Comparing variants of a minibinder against an ABM domain protein

The target is an ABM domain-containing protein from Alphaproteobacteria, and the sequence shown may be just one domain of it. The binding site is a largely helical surface, with contributions from loops and a strand, that mixes hydrophobic and charged side chains.

Target sequence: MSEQLTVVAHLVARPHKIDETKKFLLSLIDATRAEPGCIDYDLHQDDDRPAEFTFYENWKNRAEWDKHMETPNLHEFARRADELFAVPPHIRLMTMISK

Starting minibinder, 94 residues: YPESAGLTFEQRLEKMRRLALADLAQLRASTEADAAEYGIPDGNVAEIRAQEDEAERGILAAQQPFEFIQLFIAIGTIRRRLREDRDAVIAGLQ

Predicted structure:
């Protein structure tokens, strides 16, 4: 059985693009949560730094996250990244080691 | 996704590679066309071409779908650089 994958993606919007970035990132939620391998897909905005957003994600396994990376939504995410983000997205892949 | 149904991982990876190479090819064509049409400084064009070459090497080496997302982002960044350099010439800022 493949191990559950946790993903944390940290995103920093350009100062003049905060509201537009928030709207765009929110638009990814429903379709992503509907993907068969998606366990959690939650968007957070930093309480003190409104330009900073974090996706907290859990996927049944790495193969399901790979399929997510192949979706039109992720292609659109990549296409808009330079317009919306001040720095390249920072993404960490982790395995849950607690019971 | 229906359009990828029945494809192996390697076939899906190669589909992403072809998409990235096509995106880069469109960028390369835009670079040459804009350089000729607007007279973008030779040094700027050389830097853009070097970035395109680096992106190409990354596309050919990529082994994971996630790497292609990063490469699409990189191509978009180069496209923005080209647009900024073109706009600077049009505005007379060089």
């Amino acid at each position: 059985m493949s191990e559950q994958l946790t993903v944390v993606a940290h995103l920093v919007a350009r100062p003049h693009k905060i509201d537009e970035t928030k709207k765009f990132l929110l638009s990814l939620i429903d379709a992503t949560r509907a993907e068969p391998g998606c366990i959690d897909y939650d968007l957070h905005q930093d309480d003190d730094r409104p330009a900073e957003f974090t996706f907290y994600e859990n996927w049944k396994n790495r193969a399901e996250w790979d399929k997510h990376m192949e979706t039109p939504n992720l292609h659109e995410f990549a296409r808009r990244a330079d317009e919306l983000f001040a720095v390249p997205p920072h993404i960490r892949l982790m395995t849950m080691i607690s019971k | 996704y229906p359009e990828s149904a029945g494809l192996t991982f390697e076939q899906r990876l190669e589909k992403m590679r072809r998409l990235a190479l096509a995106d880069l090819a469109q960028l390369r064509a835009s670079t040459e066309a804009d350089a000729a049409e607007y007279g973008i400084p030779d040094g700027n064009v050389a830097e853009i071409r070097a970035q395109e070459d680096e992106a190409e090497r990354g596309i050919l080496a990529a082994q994971q779908p996630f790497e292609f997302i990063q490469l699409f982002i990189a191509i978009g960044t180069i496209r923005r650089r080209l647009r900024e350099d073109r706009d600077a010439v049009i505005a007379g800022l060089q």

Nothing here is measured in a lab: the structures are predicted, and each effect is judged from the computed interface.

The binder makes most of its contacts through helix 3. Its F66 lies against target W65, M69 and I91, its I69 against M69 and L74, its F72 against H75, and its I73 against A78, A81 and P89. Two salt bridges flank this stripe, one from binder R12 to target E70 and one from binder R80 to target D82. Each variant below carries one mutation and is compared with the parent, meaning the best design so far.

1. F66->D, in helix 3, leaves the prediction about where it was. The phenylalanine covers target W65, M69 and I91. The aspartate keeps the first two contacts and forms a salt bridge with target R62, but it also sits near the like charge of target D66. The new attraction may offset that repulsion and the lost ring. The parent keeps F66.

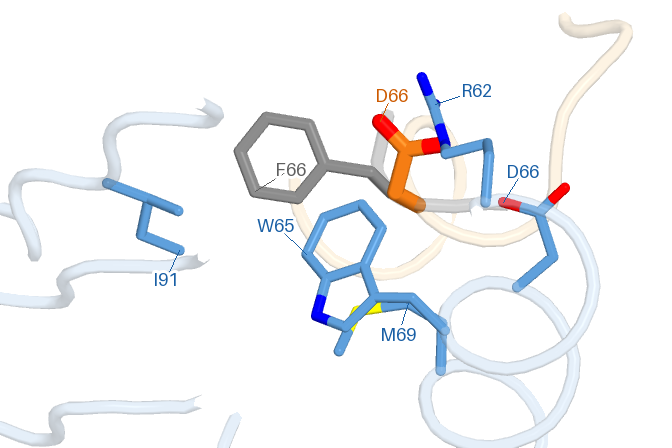
F66->D, with the old side chain in gray, the new one in orange, and target R62, W65, D66, M69 and I91 in blue. Here and below, any dashes link polar atoms that lie close in one sampled model; the text goes by what most predictions agree on, which may be fewer bonds.

2. Q64->T, in the loop just before helix 3, gives a predicted gain. Both side chains only graze target R62, so direct contact does not explain it. Farther along, binder I69 now reaches target A78. Threonine often caps the start of a helix, and it may help seat helix 3 here. This variant becomes the parent.

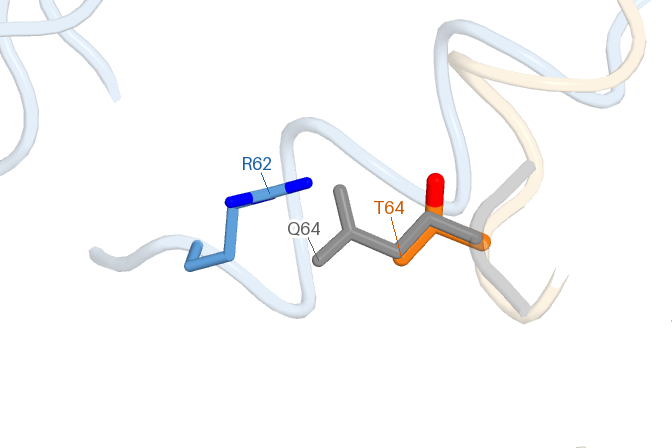
Q64->T beside target R62.

3. R83->V, in helix 3, brings a predicted loss. The arginine has only a glancing contact with target D82, and the valine has no lasting contact at all, although binder M16 picks up packing against target E70. These small shifts say little about the cause. One possibility is that valine, which branches close to the backbone, suits the helix poorly. R83 stays.

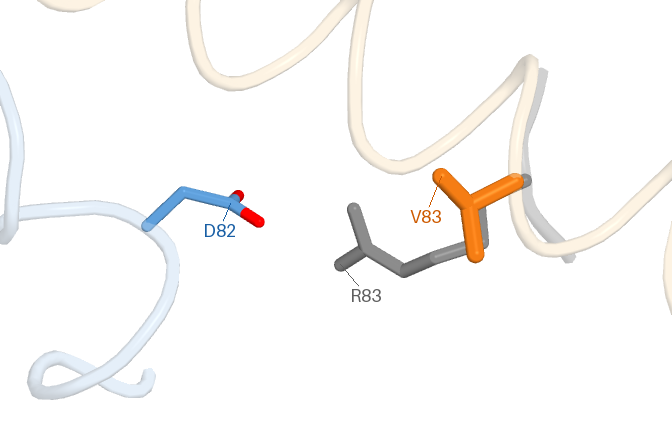
R83->V near target D82.

4. With R12->N, in helix 1, the predicted loss is large. Asparagine still lies against target E70 and hydrogen bonds to it, but the salt bridge is gone. A short, neutral amide appears to be a poor substitute for a long, positive side chain opposite this glutamate, and the mutation is dropped.

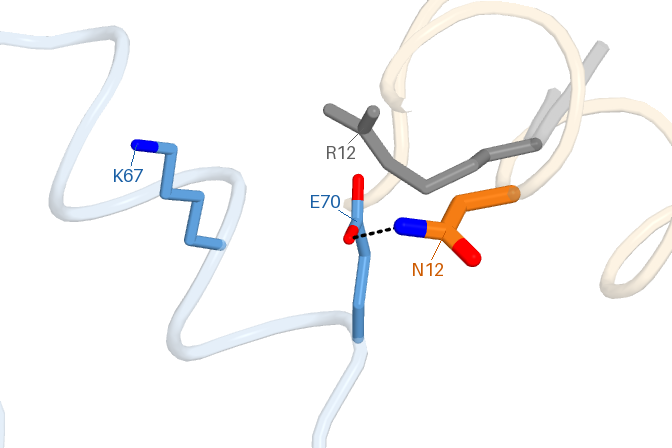
R12->N with target K67 and E70.

5. R80->Q, in helix 3, also produces a large predicted loss. In the parent, the arginine rests against target R14 and D82, pairing with the aspartate despite the positive charge of R14 nearby. The variant cannot be placed reliably on the target, so the glutamine's contacts are unknown. Arginine's charge or reach probably matters, and it is retained.

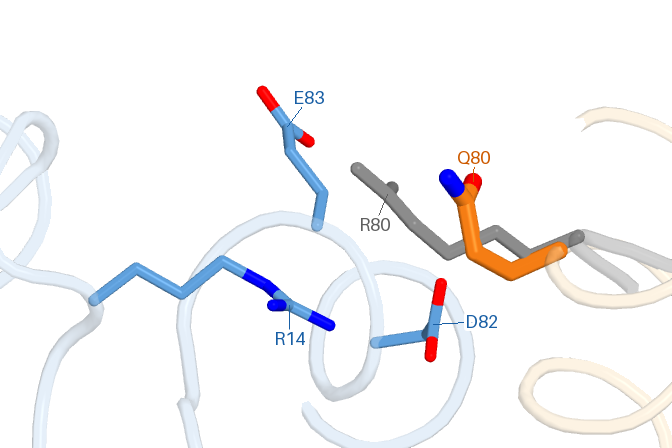
R80->Q with target R14, D82 and E83.

6. R83->A makes no appreciable difference to the prediction. Like valine, alanine gives up the faint contact with target D82, so that contact seems dispensable. Alanine is well suited to helices, which supports the idea that the loss in variant 3 comes from valine itself. The parent is unchanged.

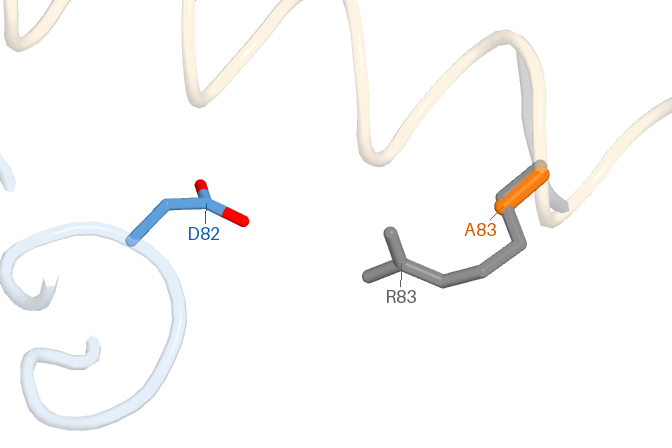
R83->A near target D82.

7. L19->E, in helix 1, yields a predicted gain. The leucine has no consistent contact with the target, whereas the glutamate just reaches target H75. Binder Y1 also comes to rest on target T71. A weak polar attraction between carboxylate and histidine could contribute, though the contact is too light to be sure. The new parent carries Q64->T/L19->E.

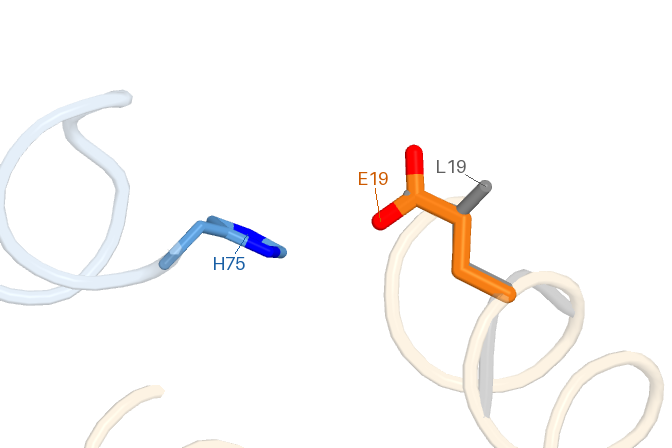
L19->E beside target H75.

8. R12->Y leads to a large predicted loss. The salt bridge to target E70 cannot form with a neutral aromatic ring, and no dependable binding arrangement emerges for the variant. With both a small and a bulky neutral residue faring badly, the likely requirement is a positive charge that can reach E70. R12 remains.

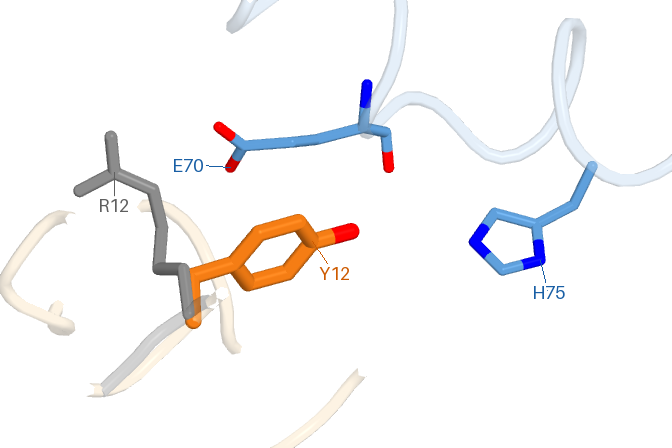
R12->Y, laid onto the parent's pose, with target E70 and H75.

9. For M16->Q, in helix 1, the result is a large predicted loss. In this parent the methionine only skims target M69, E70 and H75, and the glutamine variant's position on the target is too uncertain to read. A polar amide may fit badly where the greasy methionine sits, but such light contacts do not account for the size of the effect. M16 is kept.

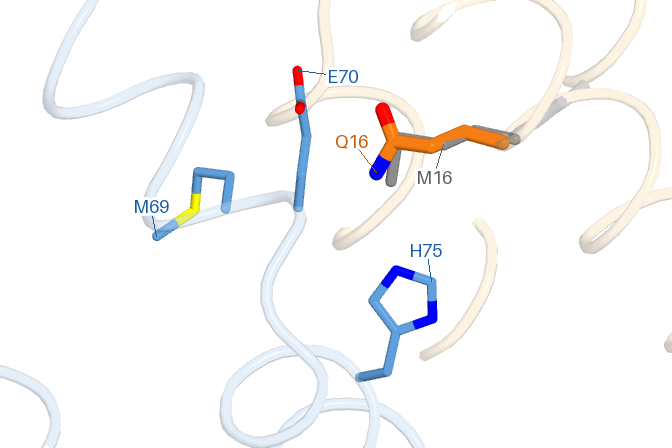
M16->Q with target M69, E70 and H75.

10. R80->H comes out as a large predicted loss. Histidine stays against target D82 and hydrogen bonds to both R14 and D82, but makes no salt bridge. Meanwhile, target H75 loses its packing with binder F72 and gains it with binder M16. Hydrogen bonds from a shorter, mostly neutral side chain seem unable to replace what arginine offers, and the parent stands.

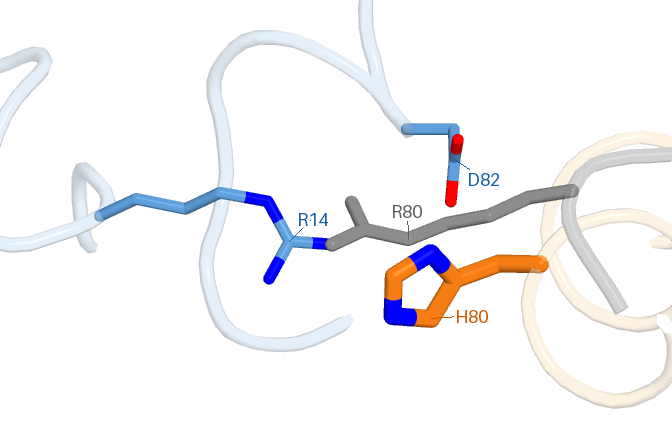
R80->H with target R14 and D82.

11. R80->W likewise causes a large predicted loss. Tryptophan spreads over target R14, D82 and E83 and hydrogen bonds to D82, including its backbone. Binder M16 adds a contact with target H75 and binder F66 one with L93, while the salt bridge and the packing of binder F72 on H75 disappear. More contacts need not mean a better interface: all three replacements suggest a preference for a flexible, positive side chain. The parent keeps R80.

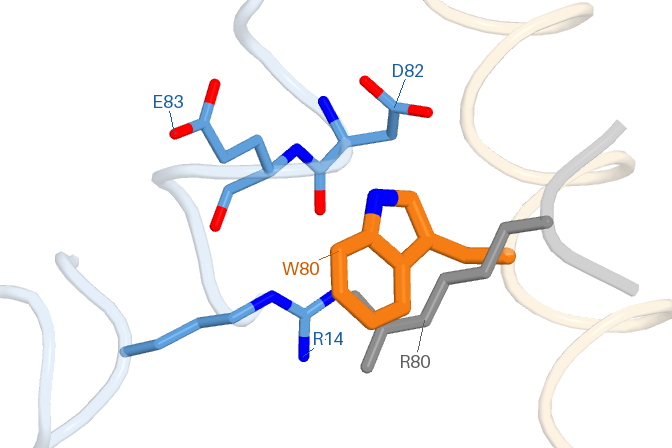
R80->W with target R14, D82 and E83.

12. The prediction holds steady with F72->L, in helix 3. The ring's packing against target H75 gives way to light leucine contacts with H75 and A78. A smaller hydrophobic residue is apparently enough, which also suggests that losing this packing is not the main problem in variants 10 and 11. F72 stays.

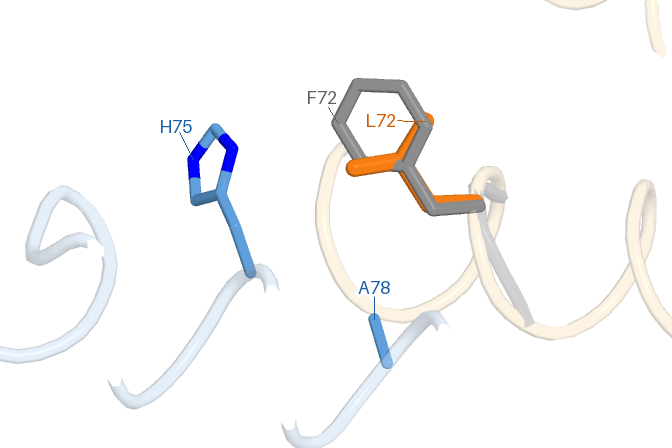
F72->L with target H75 and A78.

13. T77->V, also in helix 3, is predicted to be neutral. The two side chains are similar in size, and each only brushes target D82. Binder R83 gains a salt bridge to D82 without evident benefit. The threonine hydroxyl seems to contribute little, and the mutation is not carried forward.

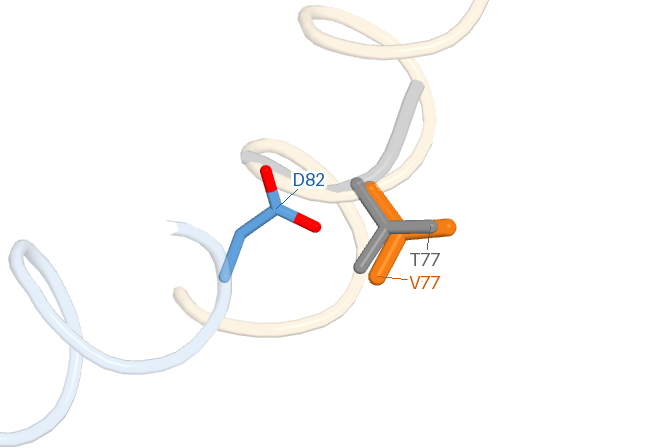
T77->V beside target D82.

14. G76->N, one residue earlier, gives neither a predicted gain nor a loss. Glycine lies at the fringe of target D82, and asparagine extends this marginal contact to A78 and R79. There appears to be room for a side chain, but this one engages nothing firmly. The parent retains G76.

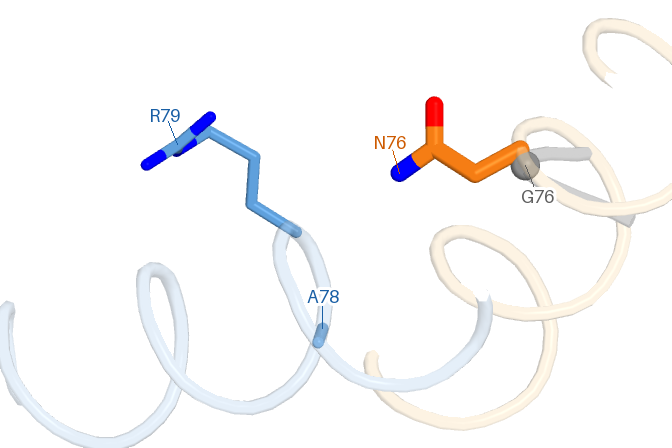
G76->N with target A78 and R79.

15. T77->F delivers a large predicted gain. Where threonine hardly meets target D82, the ring lies against A81, D82, F85, V87 and P88. Packing grows elsewhere too: binder M16 meets target H75, binder F66 meets target L93, and binder I73 meets the target's own F77. Binder Y1 loses its contact with target T71, and binder R80 loses its salt bridge, now hydrogen bonding to the backbone of target D82, F85 and A86. Since valine changes little at this position, the likely explanation is a side chain large enough to reach this mostly hydrophobic patch. This variant becomes the parent.

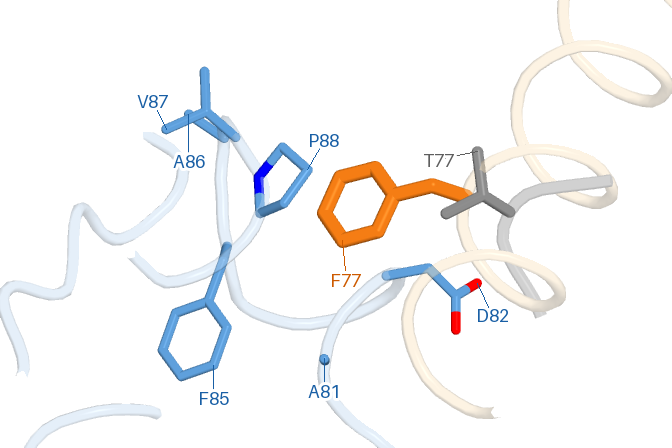
T77->F with target A81, D82, F85, A86, V87 and P88.

16. M16->S has essentially no predicted effect. Methionine lies against target H75 in this parent, while serine makes no persistent contact. The contrast with glutamine has two possible readings: a small polar residue may fit where a longer one does not, or binder F77 may make the interface more tolerant. The parents differ, so the two cannot be separated. M16 is retained.

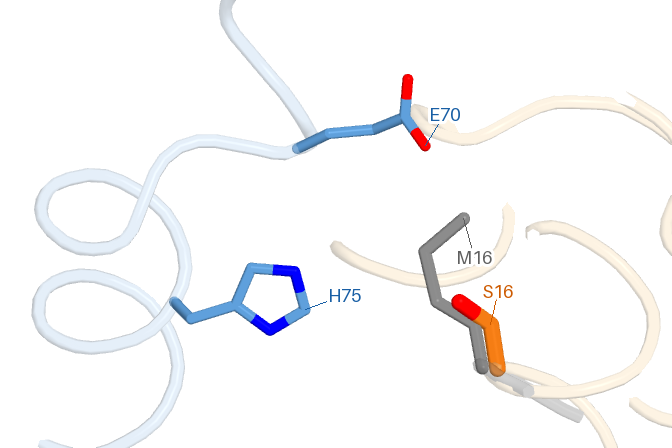
M16->S with target E70 and H75.

The best design is variant 15, which carries L19->E/Q64->T/T77->F and shows a large predicted gain over the start.

Final sequence: YPESAGLTFEQRLEKMRREALADLAQLRASTEADAAEYGIPDGNVAEIRAQEDEAERGILAAQTPFEFIQLFIAIGFIRRRLREDRDAVIAGLQ

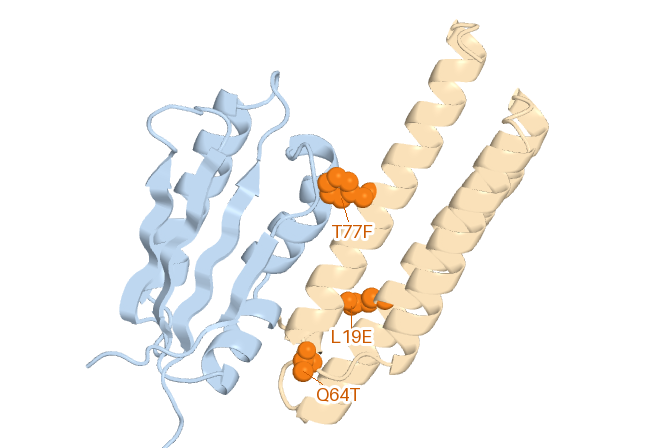
The final complex, with the target in pale blue, the binder in pale orange, and the side chains that differ from the start as orange spheres.

Against this target, the predictions favor a helix with a long hydrophobic face, here binder F66, I69, F72, I73 and F77. The clearest benefit comes from a large aromatic residue at binder position 77, reaching target F85, V87 and P88. Other parts of the face are more forgiving, with aspartate tolerated at 66 and leucine at 72, while I69 and I73 are supported only by their modelled contacts. Threonine at 64 and glutamate at 19 are also favored, although neither makes much direct contact.

The predictions also favor an arginine on each flank: binder R12 opposite target E70, and binder R80 beside target D82 and the loop that follows it. Every neutral replacement tried at these two positions brings a large predicted loss, even when it forms hydrogen bonds. Those replacements are the main changes to avoid, along with glutamine at binder position 16 and valine at 83.